# A nanobody against a bacterial ATP-cone domain

The target is a bacterial ATP-cone domain-containing protein.

Target sequence: MDQGVQVKKRDDGTLQPFDRNKVYNSLTAAGVMSNEAECLTVLMEHWVTRNAQSQVVKSSDIRGILIELLKILNPQVATVFESYKKP

Starting nanobody, numbered sequentially along the chain: EVQLVESGGGLVQPGGSLRLSCAASGRTDDIDVFGWFRQAPGQEREFVALIGLSDDITDYSDSAKGRFTISRDNAKNTVYLQMNSLKPEDTGVYFCAAMQLSRHPVDYWGQGTQVTVSS

Co-folded model of the target and the binder:
Amino acid sequence: MDQGVQVKKRDDGTLQPFDRNKVYNSLTAAGVMSNEAECLTVLMEHWVTRNAQSQVVKSSDIRGILIELLKILNPQVATVFESYKKP
Amino acid sequence: EVQLVESGGGLVQPGGSLRLSCAASGRTDDIDVFGWFRQAPGQEREFVALIGLSDDITDYSDSAKGRFTISRDNAKNTVYLQMNSLKPEDTGVYFCAAMQLSRHPVDYWGQGTQVTVSS
Repeated sequence: MDQGVQVKKRDDGTLQPFDRNKVYNSLTAAGVMSNEAECLTVLMEHWVTRNAQSQVVKSSDIRGILIELLKILNPQVATVFESYKKP
Repeated sequence: EVQLVESGGGLVQPGGSLRLSCAASGRTDDIDVFGWFRQAPGQEREFVALIGLSDDITDYSDSAKGRFTISRDNAKNTVYLQMNSLKPEDTGVYFCAAMQLSRHPVDYWGQGTQVTVSS
């Protein structure tokens, strides 16, 4: 896991280290079962490592990818996840 | 520009086993996830299993858990679905899929292979 990758926040453009727990917790909060949330979190870790541009990825891209995966895997949960907003 | 060819389907009695193969060719470097889906007559296509770039990243539908195993052989660019303890409810056309992860993913589908479980 590359701990140097930064996530660019959509609302203010600030950079924060990639935090897999934020991905995992957002999925379980939307109703994704723990084993599937872990699978999706690991997929995102790999994606982030492969796709970071100068060690930066956008939070909006992470969210968009998760939405599209959930639409394939569990459309009902995808609907809940799309409506979920974090402060 | 990814081609997926399924094989291994057939007729089997309940309790039997089948192993499906999906050979991938073309520009596979950008594929992040492979999966298996199935469609029974008169039903919508449903998710069965997925596997990521790492062979240890797998997920299964509730109906597949404990009975089916997805795996891959990167040297052969091939994904497998081992199906055990087959039930008549597993009958359908099984499709292989390849996905590039993005906000607008590109999906590639095989032609499908028929699986029939009949007592």

Every structure and effect reported here comes from computational prediction rather than measurement.

## The CDR2 and CDR3 loops

The first trial gives the binder glycine in place of Ser54, alanine in place of Ile57 and phenylalanine in place of Leu101. In our computational screen, these mutations are predicted to weaken binding. In the baseline, the best design so far, Ser54 grazes the target's His46, and Ile57 rests on its Val42, Leu43 and His46. Leu101 lies against the target's Trp47, Ile65 and Leu69, with a backbone hydrogen bond to Trp47. The variant has no reliable pose, so lost packing in CDR2 and crowding in CDR3 are only possibilities.

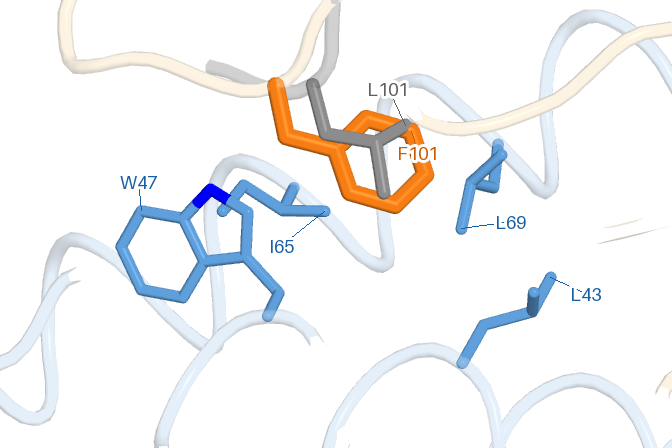
Phenylalanine in place of Leu101 near the target's Leu43, Trp47, Ile65 and Leu69, with the old side chain gray, the new one orange and target residues blue. Dashes in these pictures mark polar contacts in a single prediction; the text counts only contacts that most of the models share.

Trial 2 puts tyrosine in place of Leu101 and asparagine in place of Ser102, both in CDR3. Relative to the baseline, the pair is predicted to strongly disfavor complex formation. Ser102 only brushes the target's Ile65 and Glu68, and the variant cannot be placed with confidence. A rigid ring may fit poorly where leucine sat, though asparagine could also contribute.

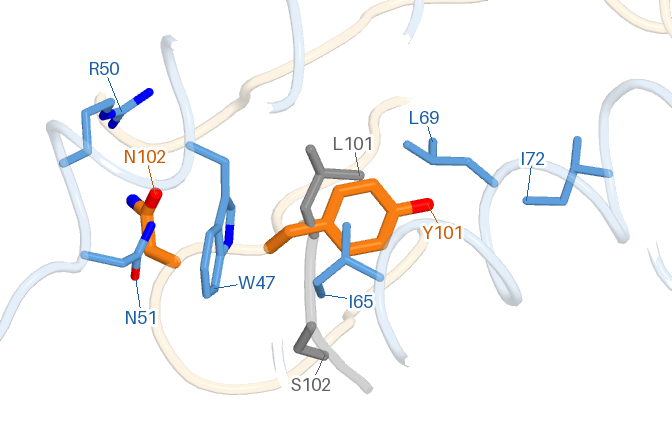
Tyrosine in place of Leu101 and asparagine in place of Ser102, near the target's Trp47, Ile65 and Leu69.

Trial 3 combines aspartate in place of Gly52 with glycine in place of Pro105. All told, the variant is expected to bind far more weakly. Gly52 sits just within reach of the target's Leu43, and Pro105 leans on its Glu68. No dependable pose emerges. A charge beside leucine may be costly, as may replacing proline with a flexible residue that has no side chain.

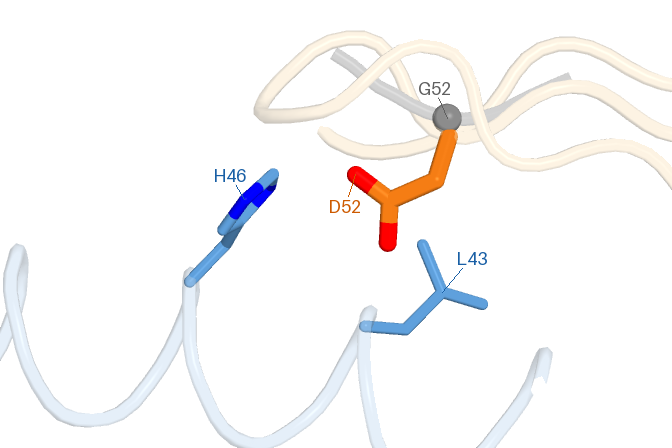
Aspartate in place of Gly52, overlaid on the earlier pose, with the target's Leu43 and His46.

In trial 4, isoleucine in place of Met99 is predicted to strengthen binding. Both CDR3 side chains pack against the target's Ile72, so the contacts alone do not explain the gain. Branched isoleucine is less flexible than methionine and may give up less freedom on binding. Ile99 joins the baseline.

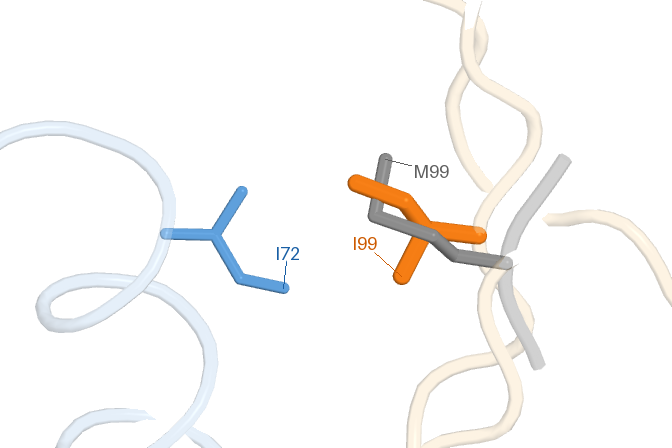
Isoleucine in place of Met99, beside the target's Ile72.

## Charged and nonpolar contacts across the loops

Trial 5 puts glutamate in place of Asp59 in CDR2, and the model suggests that complex formation is essentially unaffected. Aspartate touches the target's Cys39 and its like-charged Glu36. In a shifted pose, glutamate meets the target's Glu38 instead, so one acidic neighbor replaces another. The binder's Leu50 also moves from the target's Leu73 to Leu43. The baseline keeps aspartate.

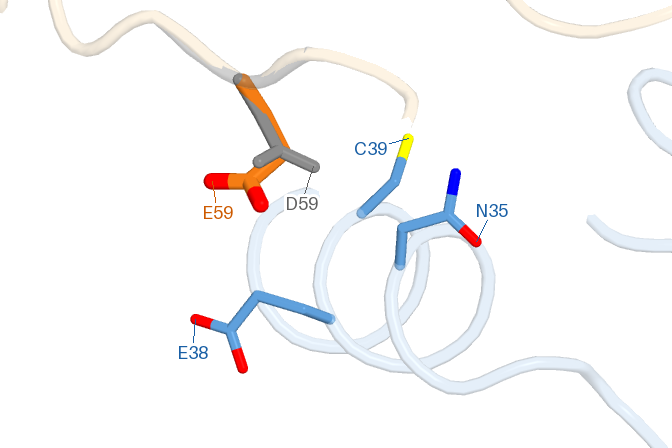
Glutamate in place of Asp59 near the target's Asn35, Glu38 and Cys39, with the old binder overlaid on the new pose.

Trial 6 brings leucine in place of Ile57, serine in place of Leu101 and phenylalanine in place of Arg103. This variant is predicted to bind much more weakly. The baseline's Arg103 forms a salt bridge with the target's Asp61 and a hydrogen bond to the backbone of its Ser60. Phenylalanine can make neither, and serine offers little of Leu101's nonpolar surface. Without a credible pose, the cost cannot be apportioned.

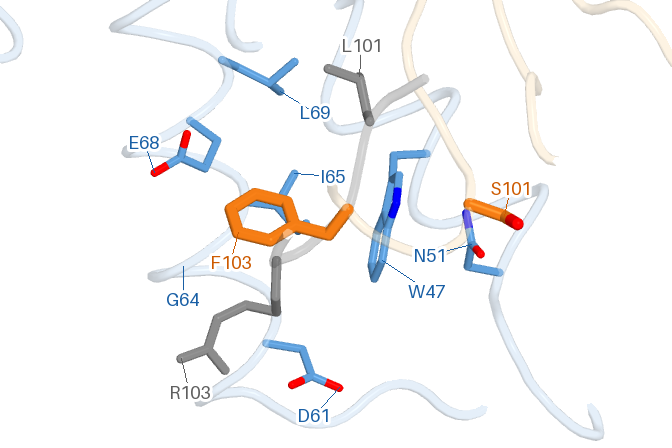
Phenylalanine in place of Arg103 and serine in place of Leu101, near the target's Trp47, Asp61, Gly64 and Ile65.

In trial 7, tyrosine in place of Ile57 leaves computed binding about the same. The ring retains the target's Val42 and His46 but loses Leu43. As the pose shifts, the binder's Phe37 reaches the target's Cys39, while its Leu50 leaves the target's Leu73. These exchanges seem to balance, and isoleucine stays.

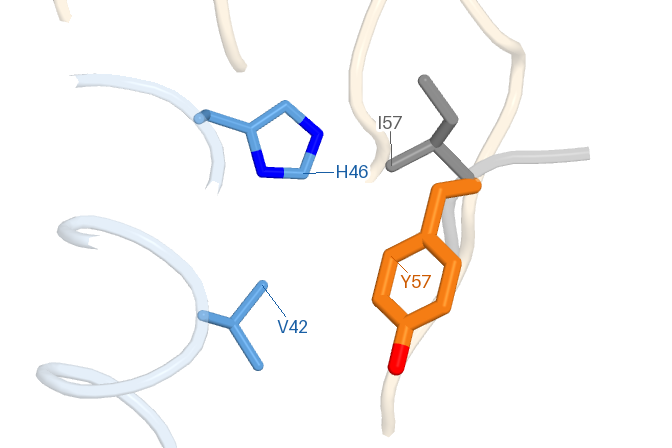
Tyrosine in place of Ile57 beside the target's Val42 and His46, with the old binder overlaid on the new pose.

Trial 8 places phenylalanine at Asp32 in CDR1. Relative to the baseline, it is predicted to disfavor complex formation. Aspartate's salt bridge with the target's Arg50 gives way to packing on the target's Leu43 and His46. The binder's Leu101 also loses the target's Leu69, and the backbone bond to the target's Trp47 passes to the binder's Arg103. The new packing apparently does not repay these losses.

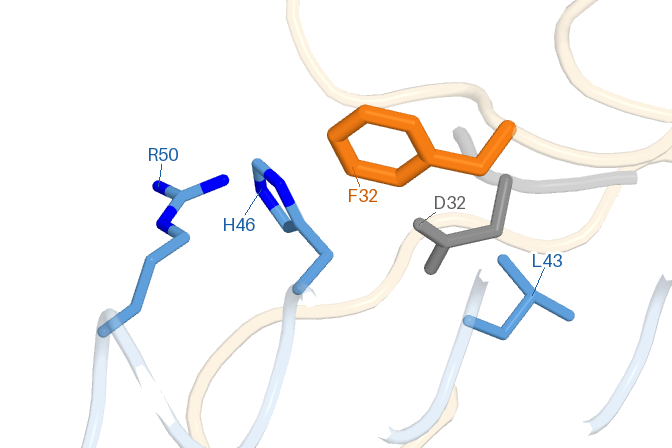
Phenylalanine in place of Asp32 near the target's Leu43, His46 and Arg50, with the old binder overlaid on the new pose.

## The surface around the target's Trp47 and Ile72

Trial 9 pairs glutamine in place of Ile99 with threonine in place of Ser102. The resulting variant is expected to bind far more weakly, and its position on the target is uncertain. Ile99 covers the target's Ile72, whereas Ser102 makes only glancing contact. A polar amide against that nonpolar surface is a plausible cause, although threonine is not tested separately.

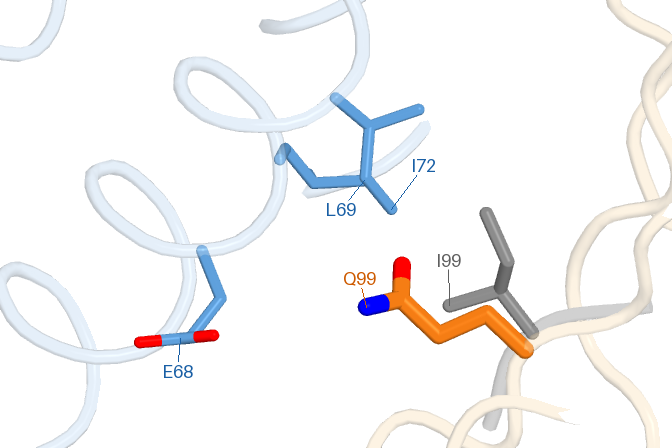
Glutamine in place of Ile99, near the target's Glu68, Leu69 and Ile72.

Trial 10 has tryptophan in place of Thr58 and alanine in place of Ser102. Our screen predicts little change in binding. Threonine skims the target's Cys39, and tryptophan finds no consistent partner. Ala102 makes a backbone hydrogen bond to the target's Trp47, which needs no serine hydroxyl. The binder's Asp56 gains a hydrogen bond to the target's His46, while its Ile57 loses the target's Val42. Neither mutation is kept.

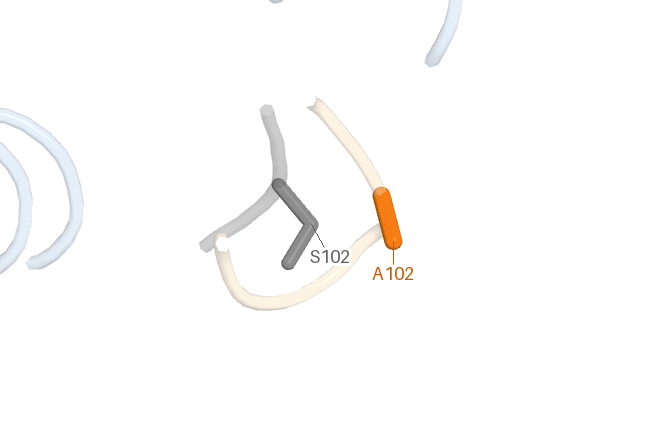
Alanine in place of Ser102, with the old binder overlaid on the new pose and no target residue near enough to draw.

Trial 11 introduces proline in place of Asp32, phenylalanine in place of Leu50 and lysine in place of Leu101. Together they are predicted to strongly disfavor complex formation, and no trustworthy pose results. Proline cannot form the salt bridge with the target's Arg50. Phenylalanine adds bulk where leucine meets the target's Cys39 and Leu73, and lysine brings charge to the nonpolar patch by the target's Trp47. Any of these could matter.

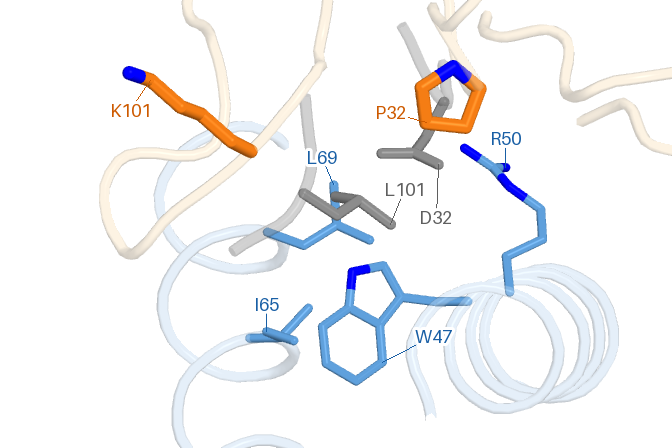
Lysine in place of Leu101 and proline in place of Asp32, overlaid on the earlier pose, with the target's Trp47, Arg50, Ile65 and Leu69.

## CDR2 and the base of CDR3

Trial 12 puts leucine in place of Gly52 and phenylalanine in place of Ser54. All told, the variant is predicted to bind more strongly. Two CDR2 positions that had little or no contact now lie along a target helix, Leu52 on its Cys39, Val42 and Leu43, and Phe54 on its Leu43, His46 and Arg50. Covering this largely nonpolar face probably explains the gain, though neither mutation is isolated. Leucine also suits these neighbors better, chemically, than the aspartate of trial 3. Both mutations enter the baseline.

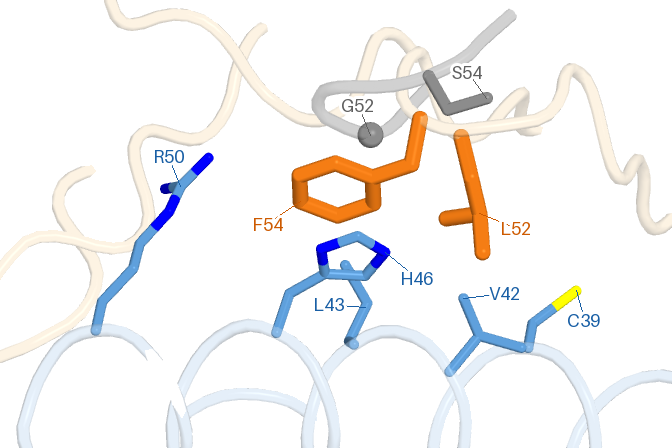
Leucine in place of Gly52 and phenylalanine in place of Ser54, along the target's Cys39, Val42, Leu43, His46 and Arg50.

In trial 13, lysine in place of Thr58 is predicted to leave binding about unchanged. Threonine lightly touches the target's Asn35 and Cys39, and lysine grazes only Cys39. As with the earlier tryptophan, this side chain seems to have little to engage. Threonine remains.

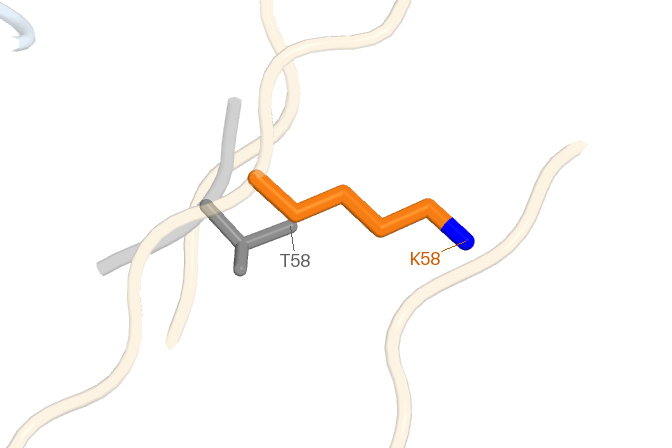
Lysine in place of Thr58, with no target residue near enough to draw.

Trial 14 puts valine in place of Asp107 at the base of CDR3. Relative to the baseline, the model suggests that this disfavors complex formation. Valine keeps aspartate's contact with the target's Ile72 and adds Leu73, but the pose shifts. The binder's Leu50 and Leu52 both leave the target's Cys39, and Leu52 also leaves its Leu43. A local gain in packing may thus cost more across the interface.

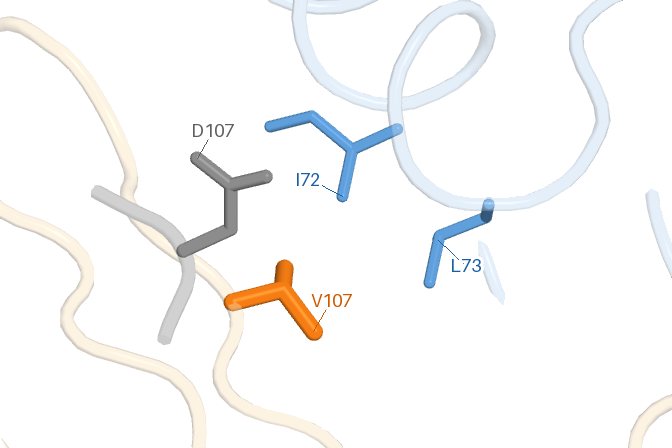
Valine in place of Asp107, beside the target's Ile72 and Leu73.

In trial 15, the variant with tyrosine in place of Phe54 is expected to bind no differently. The ring still rests on the target's Leu43 and His46, and packing on its Arg50 becomes a hydrogen bond. Such a bond may do little more than replace those made with water. The baseline retains phenylalanine.

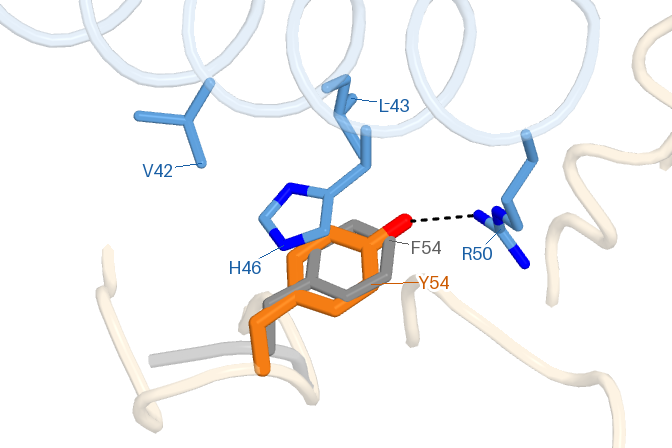
Tyrosine in place of Phe54, near the target's Val42, Leu43, His46 and Arg50.

## The loops along the target's helices

Trial 16 combines methionine in place of Leu53, glycine in place of Ser102 and leucine in place of Pro105. In our screen, the set is predicted to strengthen binding. Position 53 has no lasting contact before or after, and Gly102 preserves the backbone bond to the target's Trp47 that serine makes in the current baseline. Pro105 packs on the target's Ile65, Glu68 and Leu69. Leucine trades Ile65 for Ile72 and adds a backbone hydrogen bond to Glu68, perhaps through the amide hydrogen that proline lacks. The binder's Phe37 and Phe47 also gain the target's Ile72 and Leu73, respectively. Leu105 is a plausible contributor but is not isolated, and all three mutations are carried forward.

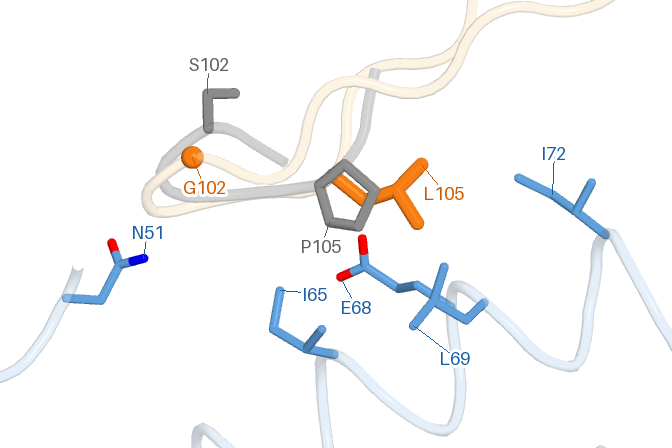
Leucine in place of Pro105 and glycine in place of Ser102, near the target's Ile65, Glu68, Leu69 and Ile72.

Trial 17 has alanine in place of Val33 and leucine in place of Ile57. The pair is predicted to leave complex formation largely unaffected. Alanine scarcely reaches the target's Leu43, on which valine packs, while Leu57 keeps the target's Val42 and adds its Cys39. A small loss may offset a small gain, and the baseline stands.

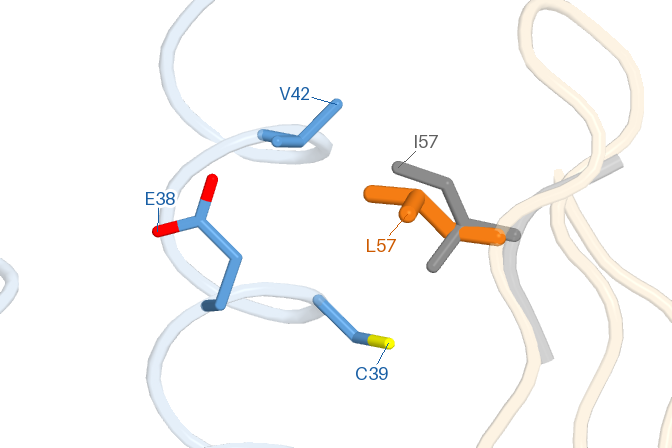
Leucine in place of Ile57, near the target's Glu38, Cys39 and Val42.

## The complete interface

The best design is that of trial 16, carrying Leu52, Met53, Phe54, Ile99, Gly102 and Leu105. It has a confidently modelled interface and is predicted to bind far more strongly than the starting nanobody.

Final sequence: EVQLVESGGGLVQPGGSLRLSCAASGRTDDIDVFGWFRQAPGQEREFVALILMFDDITDYSDSAKGRFTISRDNAKNTVYLQMNSLKPEDTGVYFCAAIQLGRHLVDYWGQGTQVTVSS

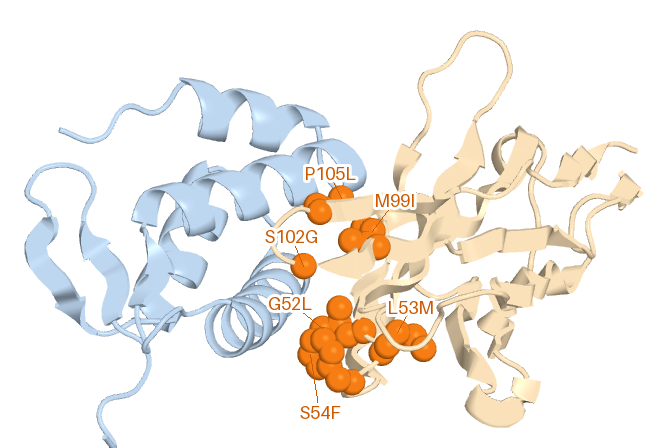
The final complex, with the target pale blue, the binder pale orange and side chains that differ from the start as orange spheres.

The predictions favor nonpolar coverage of two helical stretches of the target. Its Cys39, Val42, Leu43 and His46 are served by leucine at binder position 52 and an aromatic ring at 54, while 57 accepts several bulky side chains. Its Leu69, Ile72 and Leu73 are served by the binder's aliphatic Leu50, Ile99 and Leu105 and the framework's Phe37, Phe47 and Trp109. The binder's Leu101 spans both stretches, touching the target's Leu43, Trp47 and Leu69.

Polar contacts complete the favored arrangement: an acid at binder position 32 for the target's Arg50, and backbone hydrogen bonds from a small residue at 102 to the target's Trp47 and from Leu105 to its Glu68. Binder position 58 tolerates varied side chains.

The predictions argue against phenylalanine in place of Asp32 and valine in place of Asp107, even though each finds new nonpolar contacts. They also caution against replacing Leu101, or placing charged or polar side chains at binder positions 52 and 99, although that evidence comes only from combined mutations.